A minibinder for a predicted transcriptional regulator from Eubacteriales

The target, a predicted transcriptional regulator from Eubacteriales: MTDVLKALSDPHRQSILKMLAHQEMGACEIIHSIGLSQPAVSHHLKILRQARLITSQKQGKMVFYSLNKSGLKNFFNQINCFLHELSCFNDAMPRPSQLRQNPDLCESLGFKAEVCEKEV

The starting binder, 70 residues long: SPAMDAFNANIDRLIAFRDGKLPRPLTKAEVRDTIKAAQAALLEIFKMFDPDPKSIEEIERKFRLFFANN

Predicted structure:
Amino acid sequence: MTDVLKALSDPHRQSILKMLAHQEMGACEIIHSIGLSQPAVSHHLKILRQARLITSQKQGKMVFYSLNKSGLKNFFNQINCFLHELSCFNDAMPRPSQLRQNPDLCESLGFKAEVCEKEV
Amino acid sequence: SPAMDAFNANIDRLIAFRDGKLPRPLTKAEVRDTIKAAQAALLEIFKMFDPDPKSIEEIERKFRLFFANN
Repeated sequence: MTDVLKALSDPHRQSILKMLAHQEMGACEIIHSIGLSQPAVSHHLKILRQARLITSQKQGKMVFYSLNKSGLKNFFNQINCFLHELSCFNDAMPRPSQLRQNPDLCESLGFKAEVCEKEV
Repeated sequence: SPAMDAFNANIDRLIAFRDGKLPRPLTKAEVRDTIKAAQAALLEIFKMFDPDPKSIEEIERKFRLFFANN
């Protein structure tokens, strides 16, 4: 989650993702479109790849980049779980005994297995 | 972008609340409003990556269901 948040915090990286949402692009096309130096664009692409927001593929001698839609879906799911966890820590959150009595609910809220395990 | 700035600000506030680093704890209403603001900003970010109206409707439905259970 934190690595994706950092990857999305830069306006140039947001512009790269927006372009890749419409089409696959080569490195040269991205550099021309963004108007930054090649090392600066390569740095942004590395950050986006490490966050799993884009993928790369060699086509001959050229490298092409694509939006990683499954990575974006995973990020949105992680944020929804995080927001739900915080909402559950409000006064409406199930008590610890209720969580141990319903392991499926406990796990669906994103708690670790140790928290959800029934004590013998 | 304004959407990303809003998202980061609200997420940072929620993390600080979870970690007890705020000058005072957020009220239940403030937590709900901050979550709502974060979801609104997240939707705007999603529209930048997938402008398909069908996908946008699905995300909006999930956000409505989130509050229906609270």

The site lay mainly on target helices and was largely hydrophobic. At the binder's N-terminus, S1 and M4 met target Q14, while F7, I11, L14 and I15 of the first helix covered target L5, I79, F82 and L86. The second helix ran from K28, beside target N90, through I35, L42 and F46 to F49, which rested among target L8, L17 and L72. The third helix placed F66 against target L83, H84 and S87. All structures and effects described here were computed, and none was measured by experiment. Each trial altered the best design so far, called the template, and was compared with it.

Trial 1. With M4Y, I35L, Q39I and F49A together, the design was predicted to bind worse. In the template, M4 had touched target L8 and Q14, I35 had met target L83 and S87, and Q39 had only grazed target L83. Alanine at 49 removed most of a hydrophobic contact residue, a plausible cost, but the variant could not be placed reliably and no single change could be blamed.

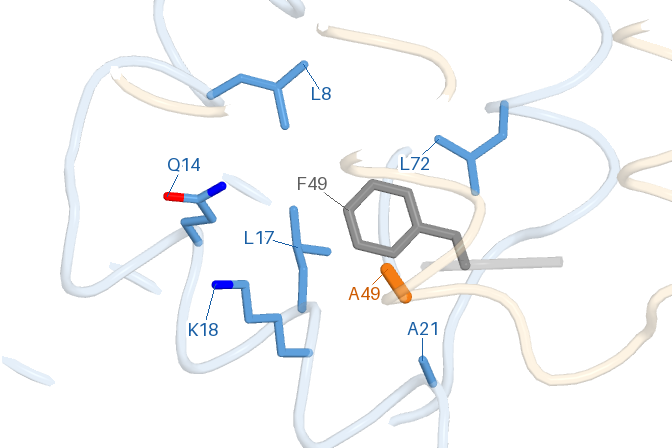
F49A is shown with target L8, Q14, L17, K18, A21 and L72, with the old side chain in gray, the new one in orange and target residues in blue. These views use one predicted model apiece and draw its polar contacts as dashes; only those that persist from model to model count as bonds in the text.

Trial 2. A29K left predicted binding about the same. Neither alanine nor lysine at this second-helix position made a lasting contact with the target, so the added charge apparently had no partner there. The starting design remained the template.

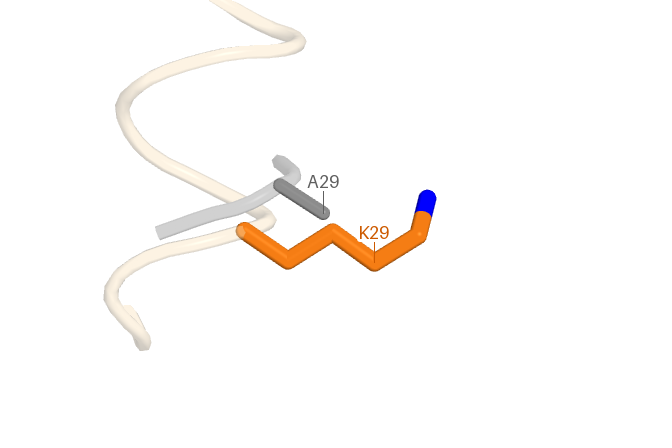
A29K is shown, with no target residue near enough to draw.

Trial 3. The R24K variant was predicted to bind about as well as the template. One positive side chain replaced another in a binder loop, and neither engaged the target consistently. The change was not kept.

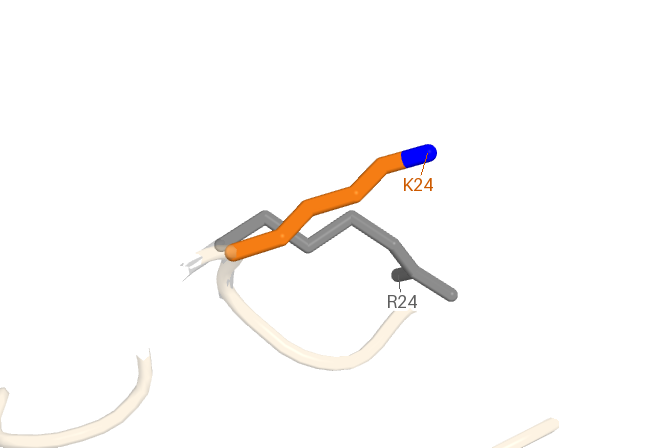
R24K is shown with the old binder laid onto the new pose and no target residue in range.

Trial 4. F49L gave a design that was predicted to bind better. Leucine, near the end of the second helix, kept the contacts with target L17 and L72 and gave up the one with target L8. Meanwhile, binder N8 gained a hydrogen bond to the backbone of target L8, and binder I11 reached target L5 and I79. A smaller but still hydrophobic side chain may have let the first helix settle closer. This variant became the template.

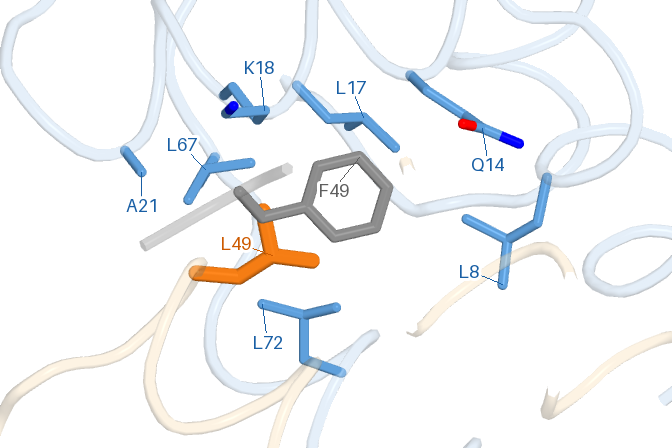
F49L is shown among target L8, Q14, L17, K18, A21, L67 and L72.

Trial 5. After F46L, the design was predicted to bind better. Phenylalanine at this second-helix position had touched target L72 and F76, whereas leucine touched only the latter, and binder R18 lost its contact with target L86. These losses did not explain the gain, although leucine may have fitted more easily beside the target's aromatic ring. F46L joined F49L in the template.

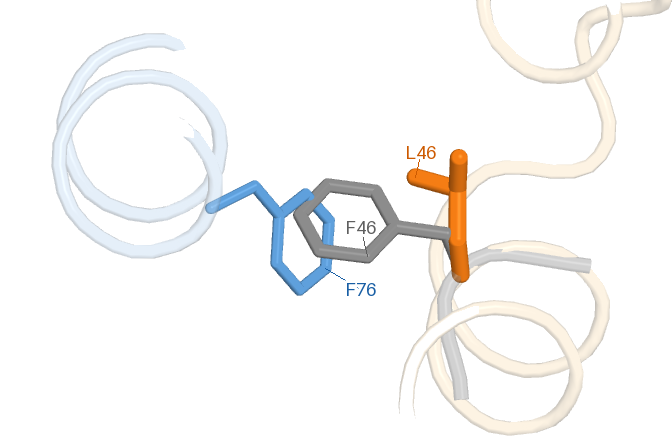
F46L is shown beside target F76, with the old binder laid onto the new pose.

Trial 6. Combining M4I with I59L made no appreciable difference to predicted binding. Isoleucine at 4 reached target L8 as well as Q14, while position 59, in the third helix, traded contact with target F76 for a glancing approach to target N80. Binder K62 gained a hydrogen bond to target N77, and binder K28 drew away from target D91. Gains and losses seemed to cancel, and the template stood.

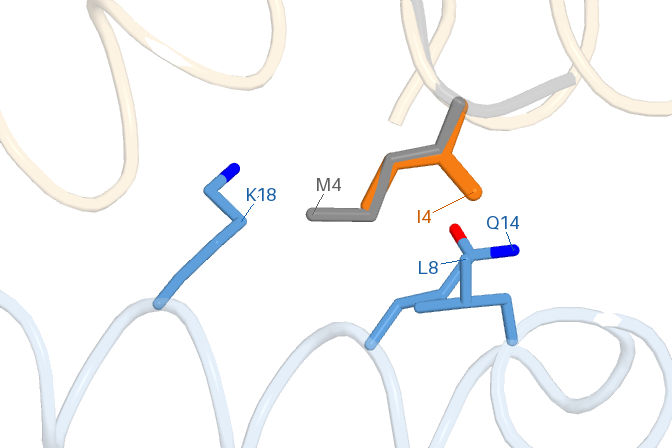
M4I is shown with target L8, Q14 and K18.

Trial 7. With K28N alone, the design was predicted to bind far worse. Near the start of the second helix, K28 had lain against target N90 and D91, hydrogen-bonding through its own backbone to target N90 and through its side chain to the backbone of target M93. Asparagine is shorter and uncharged, and probably could not span that distance. The variant had no dependable binding arrangement, and lysine was retained.

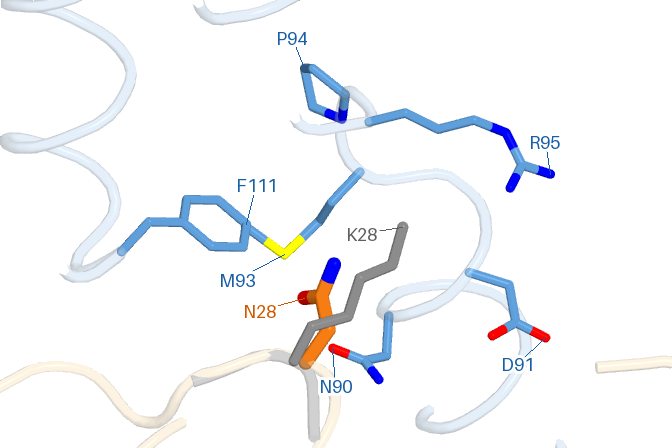
K28N is shown on the earlier design's pose, near target N90, D91, M93, P94, R95 and F111.

Trial 8. A variant carrying S1P and M48R was predicted to bind far worse. The backbone of S1 had hydrogen-bonded to target Q14, and M48, in the second helix, had rested on target K18. Proline constrains the backbone, and arginine would bring a positive charge near that lysine. Either might have hurt, but the complex was too uncertain to say which, and both were dropped.

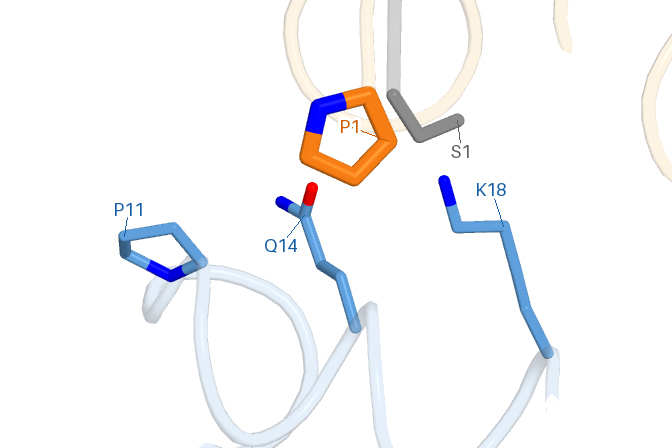
S1P is shown on the earlier design's pose, with target P11, Q14 and K18.

Trial 9. I35Q, L42V, F66Y and N70H produced a design predicted to bind far worse. In the template, I35 had contacted target L83 and S87, L42 had met target F76 and I79, and F66 had covered target L83 and H84; the terminal N70 was marginal. Placing polar glutamine at 35 against a target leucine was one possible cause. No trustworthy complex emerged, the effects could not be separated, and none of the changes was kept.

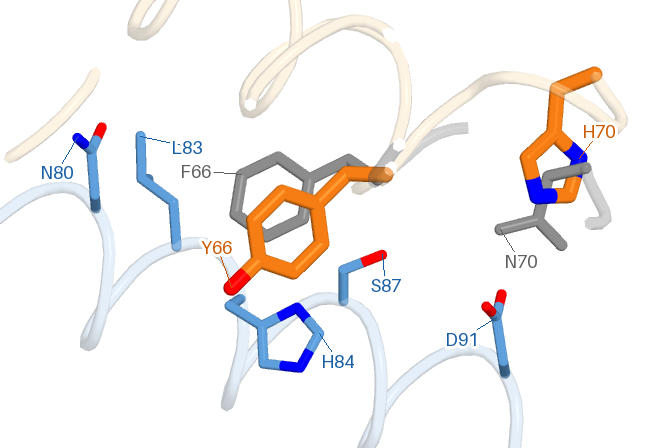
F66Y and N70H are shown on the earlier design's pose, with target N80, L83, H84, S87 and D91.

Trial 10. When I11L, K28R, D50A and I59A were combined, the design was predicted to bind far worse. Leucine at 11 kept target L5 and F82 but lost target I79. Arginine at 28 hydrogen-bonded to the backbones of target N90 and M93, yet sat near the like charge of target R95. D50A removed a salt bridge from a binder loop to target K69, and I59A removed a contact with target F76. Binder D5 also lost its hydrogen bond to target Q14, and binder F66 left target L83. Each change carried a plausible penalty, and the template was unchanged.

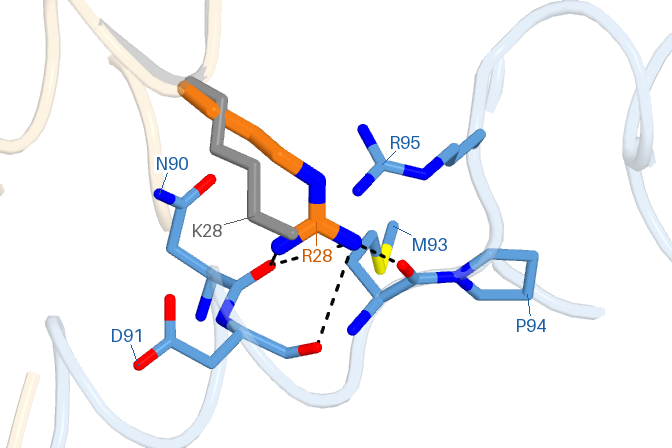
K28R is shown with target N90, D91, M93, P94 and R95, with the old binder laid onto the new pose.

Trial 11. With L42Q and F66V, the design was predicted to bind far better. Glutamine at 42 stayed against target F76 but left target I79. Valine at 66 kept the contact with target L83, and its backbone now hydrogen-bonded to target H84 and S87. Further hydrogen bonds linked the backbone of binder L65 to target H84, binder K62 to target N77, and binder K28 to the backbone of target N90. Binder I11 and K28 lost contact with target F82 and D91, respectively. Removing the ring at 66 may have brought the third helix within reach of polar partners, although neither change was tested alone. Both entered the template.

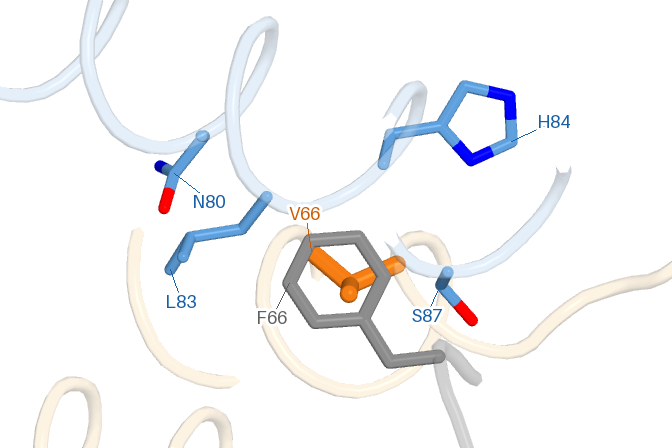
F66V is shown with target N80, L83, H84 and S87.

Trial 12. The pair L14F and L65E gave a variant predicted to bind far worse. L14, in the first helix, had fitted against target F82 and L86, where a rigid ring may have been too bulky. L65, in the third helix, had offered a backbone hydrogen bond to target H84. The variant's position on the target was uncertain, so crowding remained only an inference, and the pair was set aside.

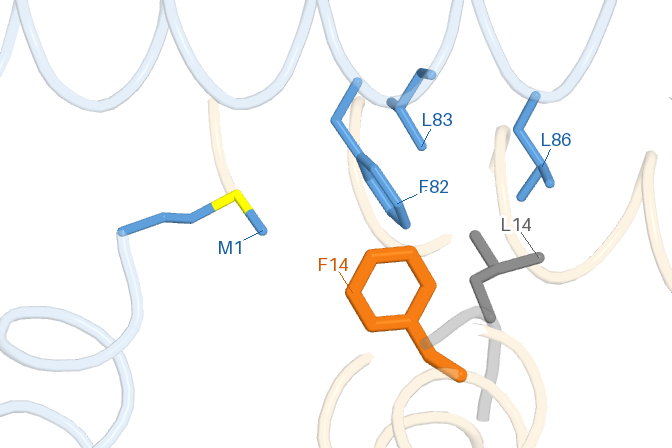
L14F is shown on the earlier design's pose, with target M1, F82, L83 and L86.

Trial 13. Carrying N8V, F17Y, I59L and F63Q, the design was predicted to bind better. In the first helix, valine at 8 lost the hydrogen bond to the backbone of target L8 but offered that leucine a nonpolar neighbor, and position 17 shifted from target L86 to target F111. In the third helix, leucine at 59 preserved the contact with target F76, while glutamine at 63 only brushed target N80, as phenylalanine had. Binder K28 lost its hydrogen bond to target M93, and binder R32 lost a salt bridge to target D91. The contacts did not clearly account for the gain, and all four changes were carried forward.

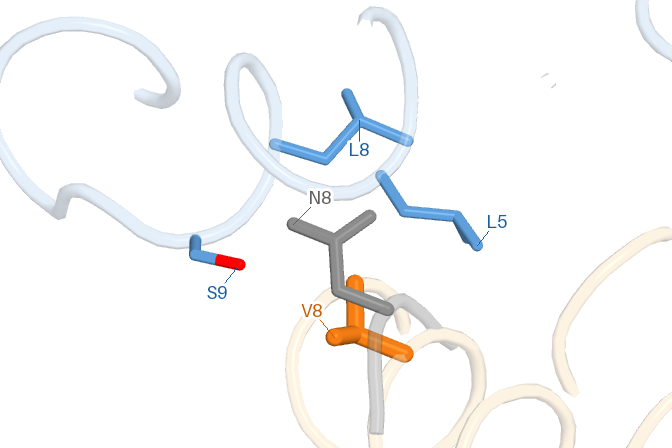
N8V is shown with target L5, L8 and S9.

Trial 14. Predicted binding was essentially unchanged by K62H. The shorter histidine lost the hydrogen bond from the third helix to target N77 and only skimmed target N77 and N80. In possible compensation, binder P25 met target G110, and binder K28 regained its hydrogen bond to the backbone of target M93. The template kept lysine.

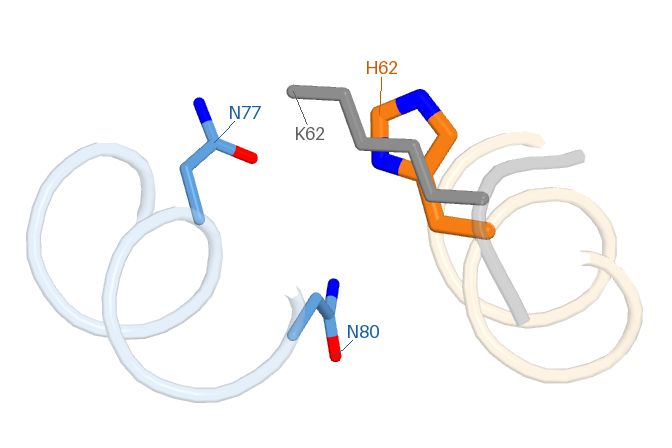
K62H is shown with target N77 and N80.

Trial 15. With R32Q and L65E, the design was predicted to bind about as well as before. Position 32, in the second helix, remained at the fringe of target N90. Position 65 lost its backbone hydrogen bond to target H84, while binder Y17 gained contact with target L86. Neither change was kept, but the tolerance of L65E here pointed to L14F as the likelier problem in trial 12.

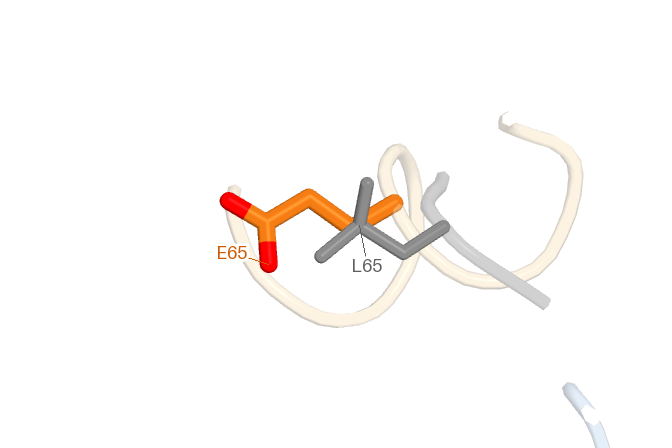
L65E is shown, with no target residue close enough to include.

Trial 16. M4I on its own was predicted to bind neither better nor worse. As in trial 6, isoleucine touched target L8 as well as Q14, but binder F7 and V8 lost their contacts with that leucine. The hydrophobic contact seemed merely to have been redistributed, and methionine stayed.

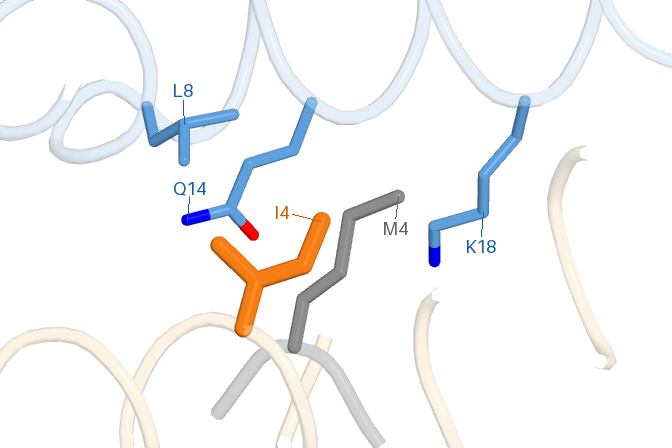
M4I is shown beside target L8, Q14 and K18.

Trial 17. M4N together with L46I yielded a design predicted to bind worse. Asparagine still met target Q14 and isoleucine still met target F76, although binder M48 lost contact with target K18. The contacts thus explained little. Both new residues favor helices less than those they replaced, which may have contributed. Neither was adopted.

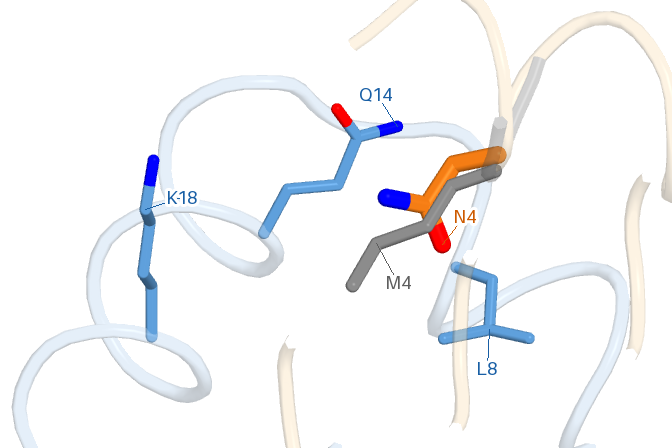
M4N is shown with target L8, Q14 and K18.

Trial 18. The Q63V variant was predicted to bind worse. Glutamine had scarcely reached target N80, and valine made no lasting contact, but its third-helix neighbors suffered: binder L59 left target F76, binder K62 lost its hydrogen bond to target N77, and binder V66 left target L83. Binder F7, I11 and Y17 gained contacts with target F76, L83 and L86, respectively. The β-branched valine may have shifted the third helix, a cost that the first helix did not make up. Glutamine was retained.

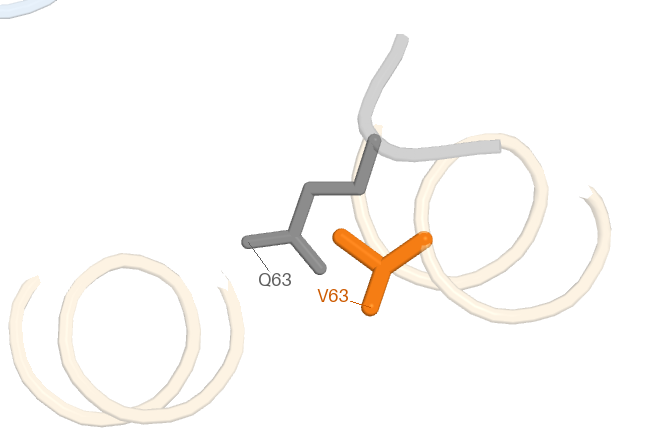
Q63V is shown with the old binder laid onto the new pose and no target residue near enough to draw.

Trial 19. With L14I, R18Q, D19I and L46F, the design was predicted to bind far worse. In the template, L14 and R18 had both lain against target F82, L14 had also met target L86, and D19 had made no regular contact. L46F restored the ring beside target F76, reversing the favorable change of trial 5. That probably contributed, but the variant could not be positioned with confidence and the share of each change was unknown. The template stood.

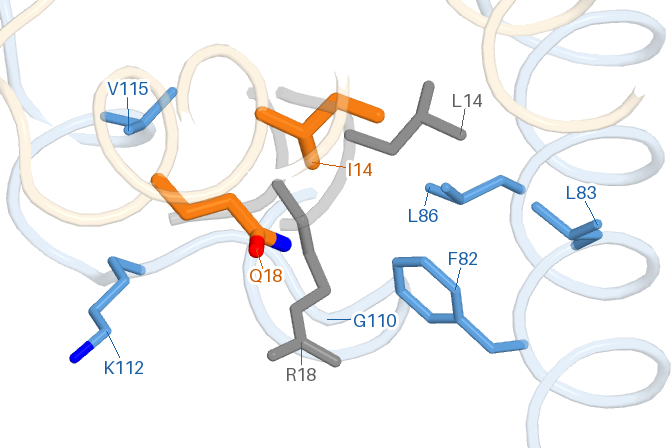
R18Q and L14I are shown on the earlier design's pose, with target F82, L83, L86, G110, K112 and V115.

The best design was the template from trial 13, which was predicted to bind far better than the start and had a confidently modelled interface. It carried N8V, F17Y, L42Q, F46L, F49L, I59L, F63Q and F66V.

Its sequence: SPAMDAFVANIDRLIAYRDGKLPRPLTKAEVRDTIKAAQAAQLEILKMLDPDPKSIEELERKQRLVFANN

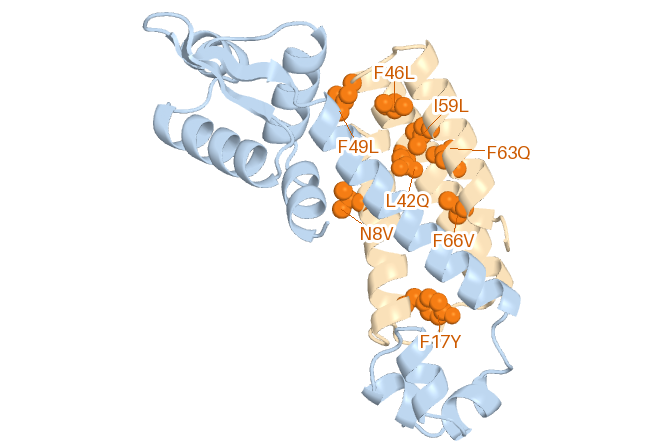
The whole final complex is shown with the target in pale blue, the binder in pale orange and the side chains that differ from the start as orange spheres.

The predictions favored a broad hydrophobic face built largely from medium-sized side chains. Binder F7, V8, I11, L14 and I15 covered the target surface around L5, L8, I79, F82 and L86, and binder I35 met target L83, L86 and S87. Binder Q42, I45, L46 and L59 surrounded target F76, with Q42 also hydrogen-bonding to target N80 in the final model. Single changes showed that leucine was preferred to phenylalanine at binder positions 46 and 49. Valine at 66 was favored in combination with glutamine at 42, in an arrangement that put the binder's backbone within hydrogen-bonding reach of target H84 and S87.

Around this face, the predictions favored lysine at binder position 28, beside target N90, and glutamine over valine at binder position 63, despite its slight direct contact. Binder D50 and E58 supplied negative partners for target K69 and K73, although neither was tested alone. Binder positions 24, 29, 32, 62 and 65 tolerated substitution, and position 4 accepted isoleucine. The clearest things to avoid in the binder were asparagine at 28, valine at 63 and phenylalanine at 46 or 49. Combined changes suggested, less firmly, avoiding a ring at 14, a polar residue at 35, alanine at 49, the loss of the acid at 50, and arginine facing target K18 or R95.